Interviewer: The target is a Pseudomonas M10 family metallopeptidase C-terminal domain-containing protein: LRGGGGADVFVYDKASDSTVANADLITDFVSGRDRIDLTGLSQDTRTQLRLVHAYTGRAGDTVVRFNAYSNRYFVAIDLTGDGQTDFLLKSTRVIRPQDISGLTTSRYASG

The starting antibody Fv, numbered sequentially along each chain: VH: EVQLVESGGGLIQPGGSLRLSCAASGLNIGKFDFSWVRQAPGKGLEWVSVLGDNGNAYYAGSVKGRFTISRDNSKNTLYLQMNSLRAEDTAVYYCARHNVFKRLYVWGQGTTVTVSS VL: DIQMTQSPSSLSASVGDRVTITCRASQSIGSYLNWYQQKPGKAPKLLIYAASRLQSGVPSRFSGSGSGTDFTLTISSLQPEDFATYYCQQTYGNLTTTFGPGTKVDIK

Predicted starting complex, target first:
């Protein structure tokens, strides 16, 4: 996916839009400028997406982290609550939780 | 259904070379991180190497410089090229898929390598 | 490299026993520790991730605890299918991972 000089919004409406088997890779994301919009995904799946450090077994658990093996930042979501990833998005550049629309965040690191 | 099937093991003399294959079905090998993990007879598990989905390779110190992990996406197959084999390389070799959290989630059944004179 | 040790190396136990296995890392690894079960002739199976999180489909009699350098796997009431070898694995190293030497749990 391309970026530009202006802010871009990467929209995901369905779980099938970026799966574990065929995860999208965003190569030009700019944290603080660009956004990932998951509001459609949340609505389609009827699942409130919430930021967690690790899956808890509840539907909507969302992890935003870095994988050093592949040098990839990722957004992973357990949409069904079985501890398995159902939606996976990758980026070559940092994604921060505040860049994501449709994600209920808390201050896990500060709490 | 995801399956990993290792092959290419056998009996080899010290100093010899052998290439292991791990054929994947039910997934695209280029989309995941994979490791080789070995187990010497009667011993525990030893991580050998990982290949990231971006093509970066990393090795345990005991095999670095002698082993090379690679893949061929058109054949959906992971490889481990093993050179300068030693008796301590004798083991069952498993290939296994990582998830993004580095957990080894899907394993093959292994292929046996025996290095002896 | 991060060295992993496990204790005991083997144990014998009866069905219904509480079994405790320990794993120690040579440096602090936070909670970046997994536990695997391996039965003879089979590939390993993930039981516990992130030190204490139960993998889907794993019976609740399995639990993990600890952080930093000392970790424990507990089986609250041993069942016949739990006789196996158990390995810890650190995933703290960015580019490397290591397993503990294993703990064999035998019947009786």
């Amino acid at each position: 996916l391309r970026g530009g000089g202006g802010a871009d919004v990467f929209v995901y409406d369905k779980a099938s839009d970026s799966t574990v088997a065929n995860a999208d890779l965003i190569t030009d994301f700019v944290s603080g400028r660009d956004r990932i919009d998951l509001t459609g995904l949340s609505q389609d799946t009827r699942t409130q997406l919430r930021l967690v450090h690790a899956y808890t077994g509840r539907a909507g658990d969302t992890v935003v982290r870095f994988n050093a093996y592949s040098n990839r930042y990722f957004v992973a979501i357990d949409l069904t609550g079985d501890g398995q990833t159902d939606f996976l998005l990758k980026s070559t550049r940092v994604i921060r939780p505040q860049d994501i629309s449709g994600l209920t965040t808390s201050r896990y690191a500060s709490g | 259904e995801v399956q990993l099937v290792e092959s290419g093991g056998g009996l080899i003399q010290p100093g010899g070379s052998l290439r292991l294959s791990c054929a994947a079905s039910g997934l695209n090998i280029g989309k995941f991180d994979f490791s080789w993990v070995r187990q010497a007879p009667g011993k525990g598990l030893e991580w050998v190497s990982v290949l990231g989905d971006n093509g970066n390779a990393y090795y345990a110190g005991s095999v670095k410089g002698r082993f090379t992990i690679s893949r061929d996406n058109s054949k959906n197959t992971l490889y481990l090229q093993m050179n300068s084999l030693r008796a301590e390389d004798t083991a069952v070799y498993y290939c296994a898929r990582h998830n993004v959290f580095k957990r080894l989630y899907v394993w093959g059944q292994g292929t046996t390598v025996t290095v002896s004179s | 490299d991060i060295q992993m040790t496990q204790s005991p190396s083997s144990l014998s136990a009866s069905v219904g026993d509480r079994v405790t296995i320990t794993c120690r890392a040579s440096q602090s690894i936070g909670s970046y520790l997994n536990w695997y079960q391996q039965k003879p002739g089979k590939a390993p199976k993930l039981l516990i991730y992130a030190a204490s999180r139960l993998q889907s489909g794993v019976p609740s009699r399995f639990s993990g605890s600890g952080s930093g350098t000392d970790f424990t796997l507990t089986i609250s009431s041993l069942q016949p299918e739990d006789f196996a070898t158990y390995y810890c694995q650190q995933t703290y190293g960015n580019l490397t991972t290591t397993f503990g030497p294993g703990t064999k749990v035998d019947i009786k």

Designer: All structures and binding effects here are computed, not measured.

Interviewer: VH H98 in CDR-H3 rests against target Y69, and VL N94 in CDR-L3 against target A68. Is predicted binding worse or better with VH H98D + VL N94P?

Designer: Much worse, with no reliable pose. Aspartate may suit an aromatic neighbor poorly, or proline may distort the loop.

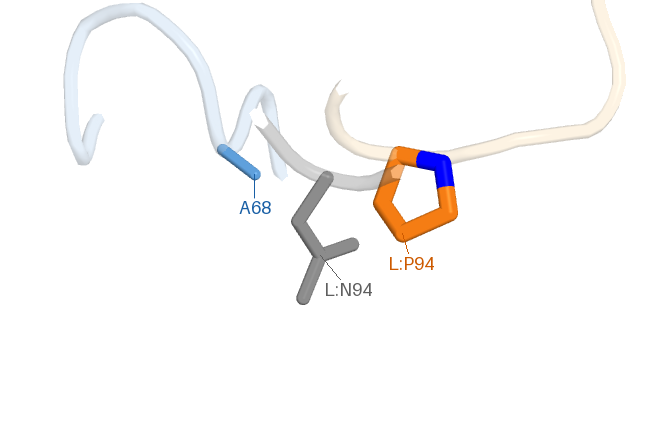
VL N94P beside target A68, with old side chains gray, new ones orange and target residues blue. Only one of the repeated predictions is pictured each time, with dashes for its possible hydrogen bonds; a bond that most other predictions lack is treated as absent in the text.

Interviewer: VH D33 in CDR-H1 hydrogen-bonds to target N67 and contacts Y69. Tag VH D33E + VL N94R as better, worse or a tie.

Designer: Far worse in prediction, and the placement becomes uncertain. Longer glutamate could overshoot N67, or arginine could crowd A68.

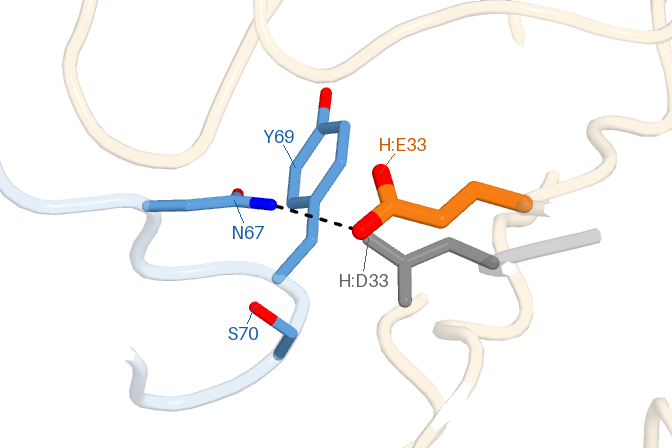
VH D33E with target N67, Y69 and S70.

Interviewer: VH D53 in CDR-H2 forms salt bridges with target R72 and K90, while VH V100 in CDR-H3 meets target F74 and L88. Could VH D53E + V100G boost predicted binding?

Designer: No, it is predicted to reduce binding sharply. No dependable pose emerges. Glutamate keeps the charge but changes its reach, and glycine removes hydrophobic bulk.

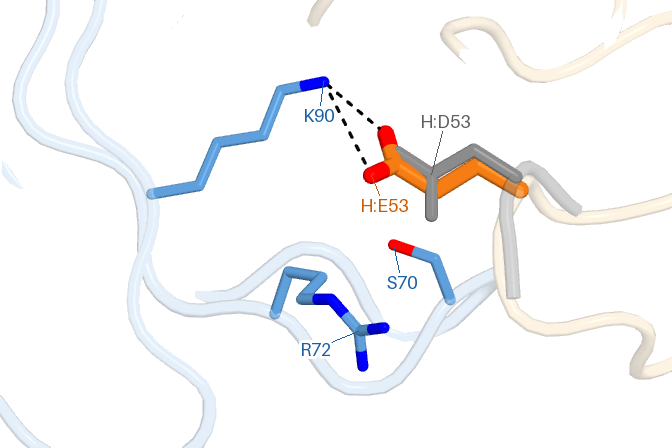
VH D53E with target S70, R72 and K90.

Interviewer: VH F101 in CDR-H3 lies against target Y55, V63, R65 and F74. VL Q55 in CDR-L2 grazes target Q84. Worse or better with VH F101I + VL Q55L?

Designer: Predicted much worse, without a credible pose. Losing the broad ring probably matters more than the peripheral substitution.

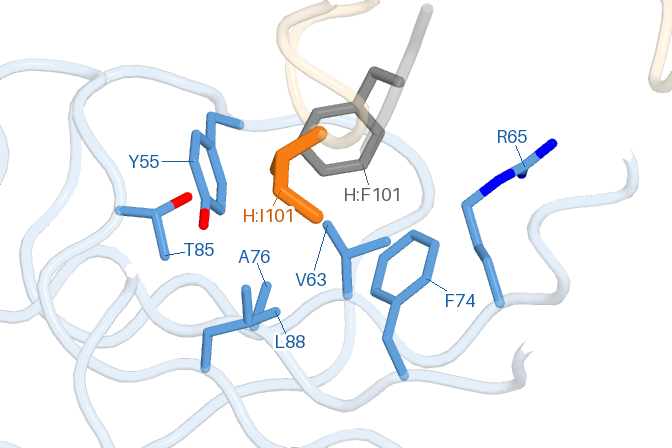
VH F101I with target Y55, V63, R65 and F74.

Interviewer: VH F32 in CDR-H1 contacts target V20, and VH Y58 in CDR-H2 contacts target Y69. How would you tag VH F32Y + Y58I?

Designer: Far worse, as modelled, with the pose unresolved. The added hydroxyl may fit badly near V20, or isoleucine may pack poorly.

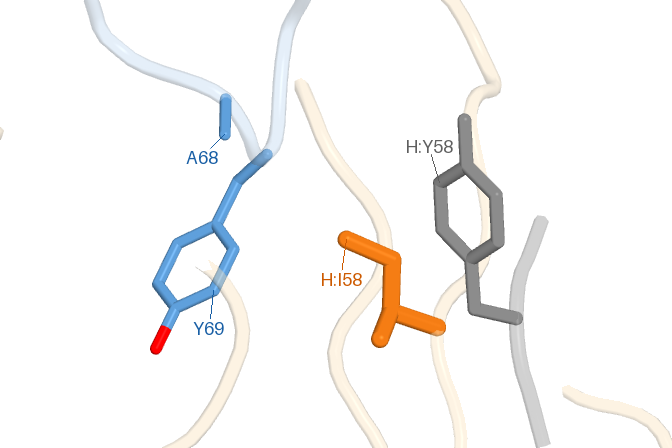
VH Y58I with target A68 and Y69.

Interviewer: Could VH F32D + D53L help, at the V20 contact and the salt bridges?

Designer: No, binding is expected to fall steeply, and no convincing complex forms. Both seem mismatched: a charge facing valine, and a hydrocarbon facing basic residues.

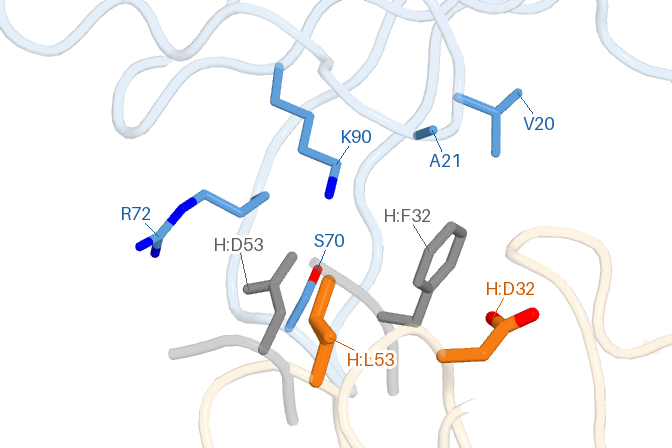
VH F32D + D53L with target V20, R72 and K90.

Interviewer: VH K102 in CDR-H3 also contacts target Y69. Worse or better with VH D53Q + K102F?

Designer: Much worse by prediction, with no trustworthy pose. Glutamine cannot form salt bridges, though phenylalanine might also crowd Y69.

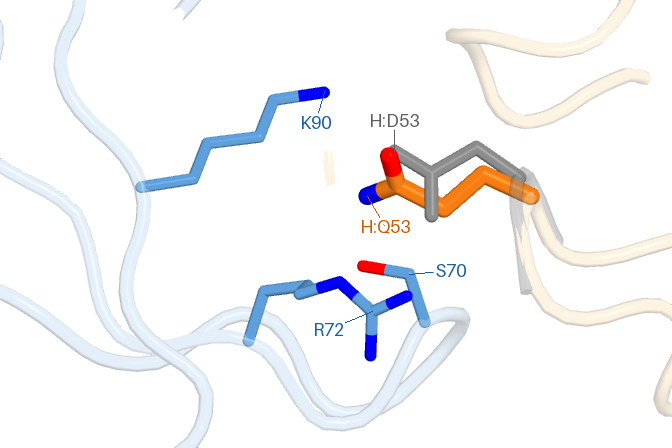
VH D53Q, overlaid on the earlier design's pose, with target S70, R72 and K90.

Interviewer: What tag does VH V100L + F101Y get, at the neighboring contacts with target F74?

Designer: Far worse, computationally, and it finds no settled position. This patch may be selective about shape, disliking leucine's branching or tyrosine's hydroxyl.

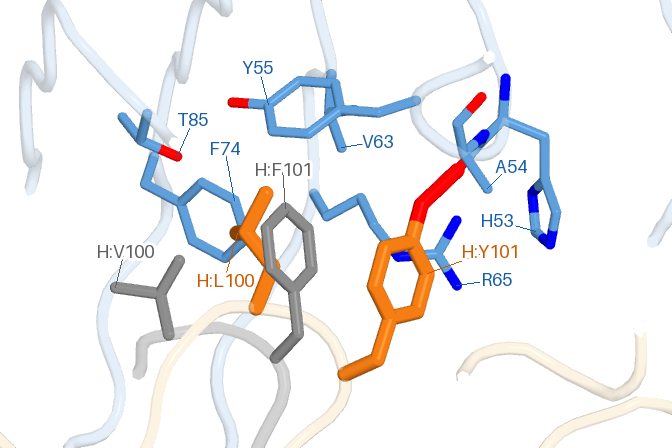
VH V100L + F101Y with target Y55, V63, R65 and F74.

Interviewer: Could VH Y58F + F101T strengthen modelled binding, changing rings that meet target Y69 and F74?

Designer: No, modelled binding weakens greatly, and the pose is uncertain. Small, polar threonine is the likelier cause, since it cannot cover phenylalanine's footprint.

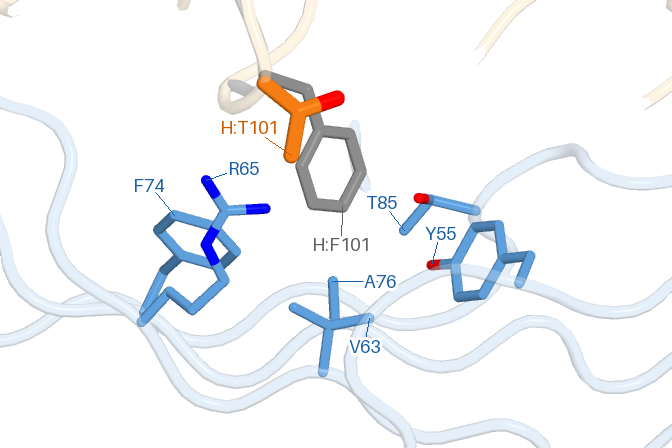
VH F101T with target Y55, V63, R65 and F74.

Interviewer: VH K31 in CDR-H1 makes a backbone hydrogen bond with target K90. Worse or better with VH K31Q + Y58H, which also alters a Y69 contact?

Designer: Predicted better, so this becomes the working design. VH Q31 keeps the bond, while VH H58 has no consistent contact here. Removing positive charge near K90 may help, but neither substitution is isolated.

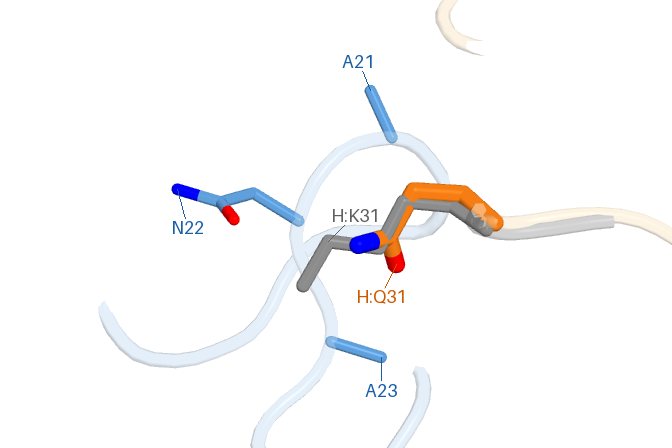
VH K31Q with target A21, N22 and A23.

Interviewer: VL R53 in CDR-L2 leans on target T56 and hydrogen-bonds to its backbone. VL L95 in CDR-L3 contacts target A68. Your tag for VL R53K + L95F?

Designer: A predicted tie, so neither is kept. VL K53 only brushes target Y55, and VL F95 still meets A68. The T56 bond seems dispensable.

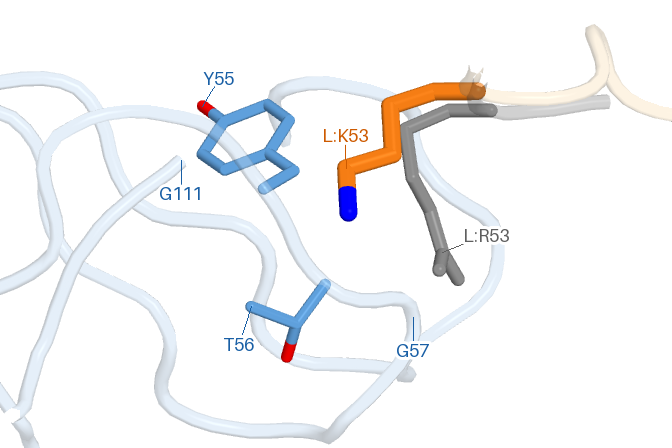
VL R53K with target Y55, T56 and G57.

Interviewer: VL S56 in CDR-L2 skims target D82 and Q84. Could VH D53P + VL S56N boost computed binding, with the salt-bridging position changed too?

Designer: No, a large loss is expected, with no reliable pose. Proline removes the charge and may bend the loop.

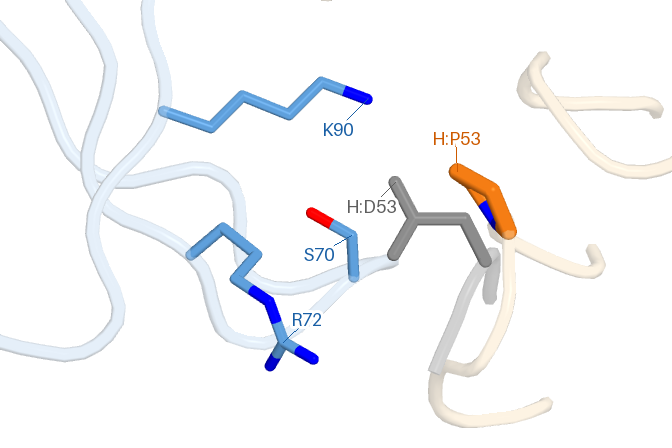
VH D53P with target S70, R72 and K90.

Interviewer: VL Y32 in CDR-L1 hardly reaches target R65. Worse or better with VL Y32E + R53S, which also replaces the T56 partner?

Designer: Better in prediction, and both join the working design. VL E32 forms a salt bridge with R65, which no longer contacts VH F101. VL S53 just grazes target Y55. The charge pair plausibly explains the gain, though serine may contribute.

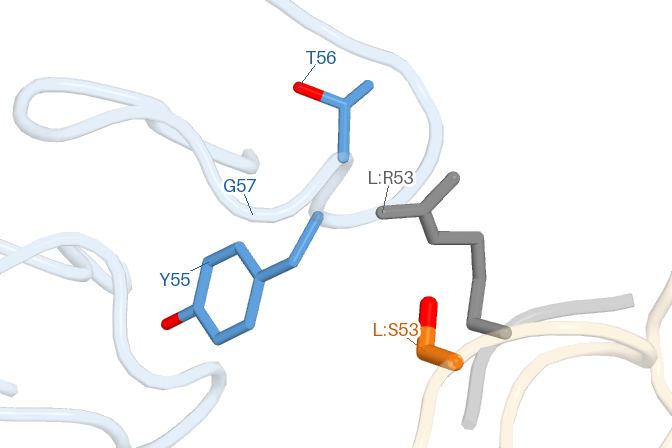
VL R53S with target Y55, T56 and G57.

Interviewer: VH N54 in CDR-H2 contacts target S70 and hydrogen-bonds to its backbone. Framework residue VL Y49 lightly touches target D82 and G83. How do you tag VH N54W + VL Y49H?

Designer: Far worse, as computed. VH W54 trades S70 for target R72 and T92, VH D53 gains packing against R72, and VL H49 bonds to G83's backbone. But VH F32 loses V20, and VH H58 loses the packing and backbone bond it has with Y69 in the working design. Bulky tryptophan may displace the heavy-chain loops.

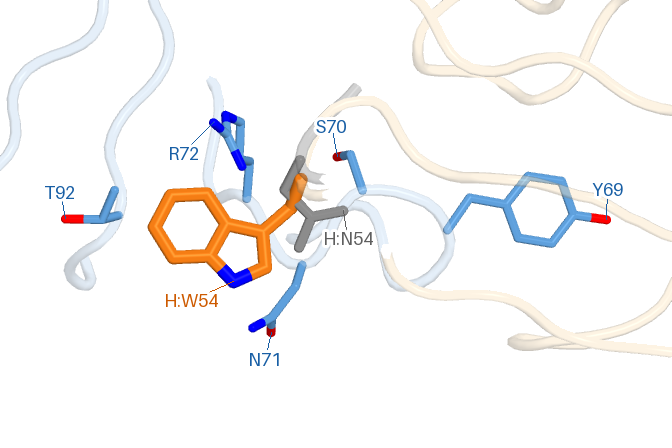
VH N54W with target S70, R72 and T92.

Interviewer: Could VH V100I + VL Y49R boost predicted binding, at the F74 and L88 patch and beside D82?

Designer: Yes, it is predicted to, and this is the new working design. VH I100 keeps both contacts and reaches target N67. VL R49 bonds to D82's backbone and rests on G83, and VH D53 packs against R72. Isoleucine may fill extra space while preserving valine's branching.

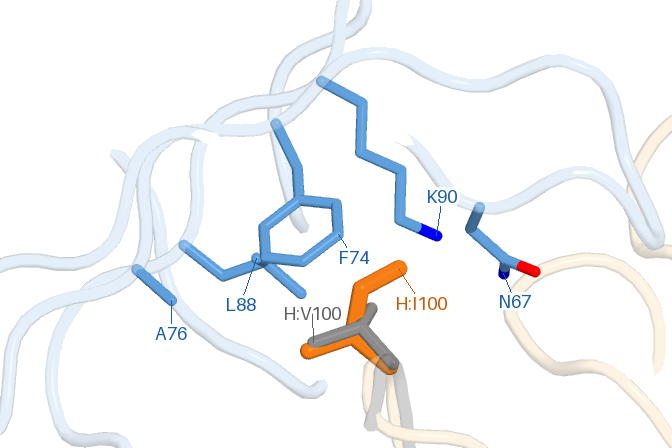
VH V100I with target N67, F74 and L88.

Interviewer: Worse or better with VH H98D + I100V, changing that contact and one with Y69?

Designer: Predicted much worse. VH D98 still touches Y69, while VH V100 keeps N67 and F74 but loses L88. Valine serves adequately in earlier working designs, and both variants with H98D fare badly, so aspartate is the stronger suspect.

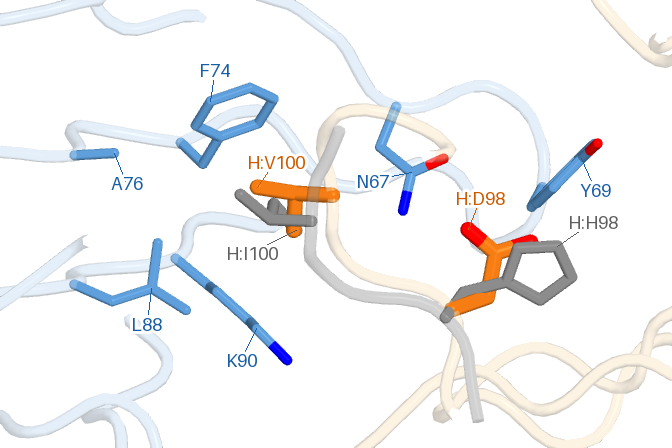
VH H98D + I100V with target N67, Y69, F74 and L88.

Interviewer: And the tag for VL R49Y + N94P, at the D82 bond and the A68 contact?

Designer: A modelled tie, so the working design stays. VL Y49 merely brushes G83, and VL P94 skims A68 and Y69. Unless the substitutions offset each other, neither matters much. That points to VH V100I for the earlier gain and VH H98D for the first variant's loss.

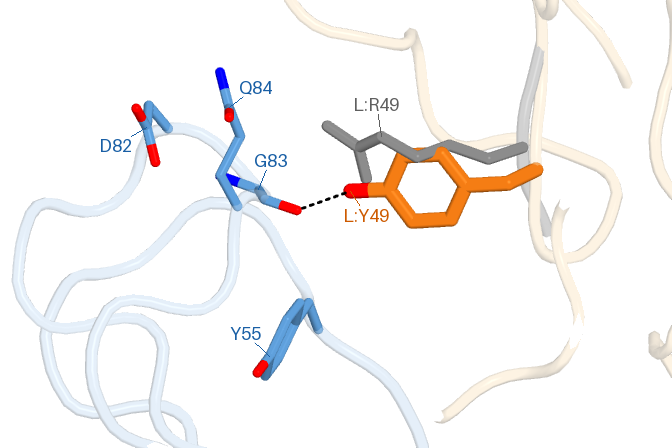
VL R49Y with target D82, G83 and Q84.

Interviewer: Which design is best overall?

Designer: The one with VH K31Q + Y58H + V100I and VL Y32E + Y49R + R53S. It has a confident modelled interface and is predicted to bind far better than the start.

Its sequence is: VH: EVQLVESGGGLIQPGGSLRLSCAASGLNIGQFDFSWVRQAPGKGLEWVSVLGDNGNAHYAGSVKGRFTISRDNSKNTLYLQMNSLRAEDTAVYYCARHNIFKRLYVWGQGTTVTVSS VL: DIQMTQSPSSLSASVGDRVTITCRASQSIGSELNWYQQKPGKAPKLLIRAASSLQSGVPSRFSGSGSGTDFTLTISSLQPEDFATYYCQQTYGNLTTTFGPGTKVDIK

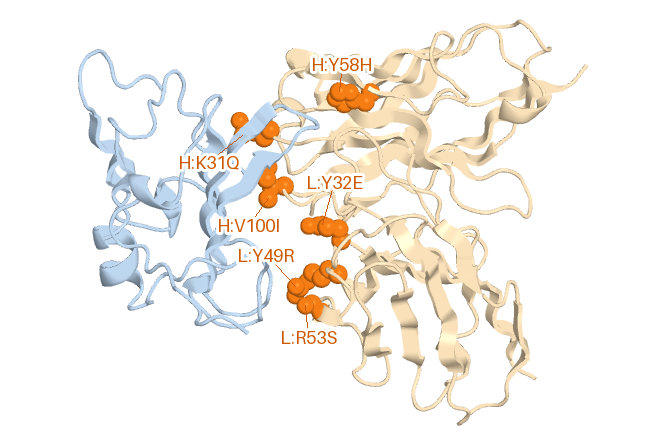
The final complex, target pale blue and binder pale orange, with changed side chains as orange spheres.

Interviewer: What does this target want from a binder?

Designer: The predictions favor isoleucine at VH 100 and phenylalanine at VH 101, covering the target's hydrophobic patch around V63, F74 and L88. They favor acids opposite its basic residues: VH D53 for R72 and K90, and VL E32 for R65. Target Y69 is surrounded by VH D33, V50, H58, H98 and K102, while VH N54 holds S70 and VH F32 covers V20. VL 49, 53, 94 and 95 seem more forgiving.

Because substitutions come in pairs, individual effects remain inferences. Still, the predictions argue against replacing VH D53 or F101, even conservatively, and against aspartate at VH 98 or tryptophan at VH 54.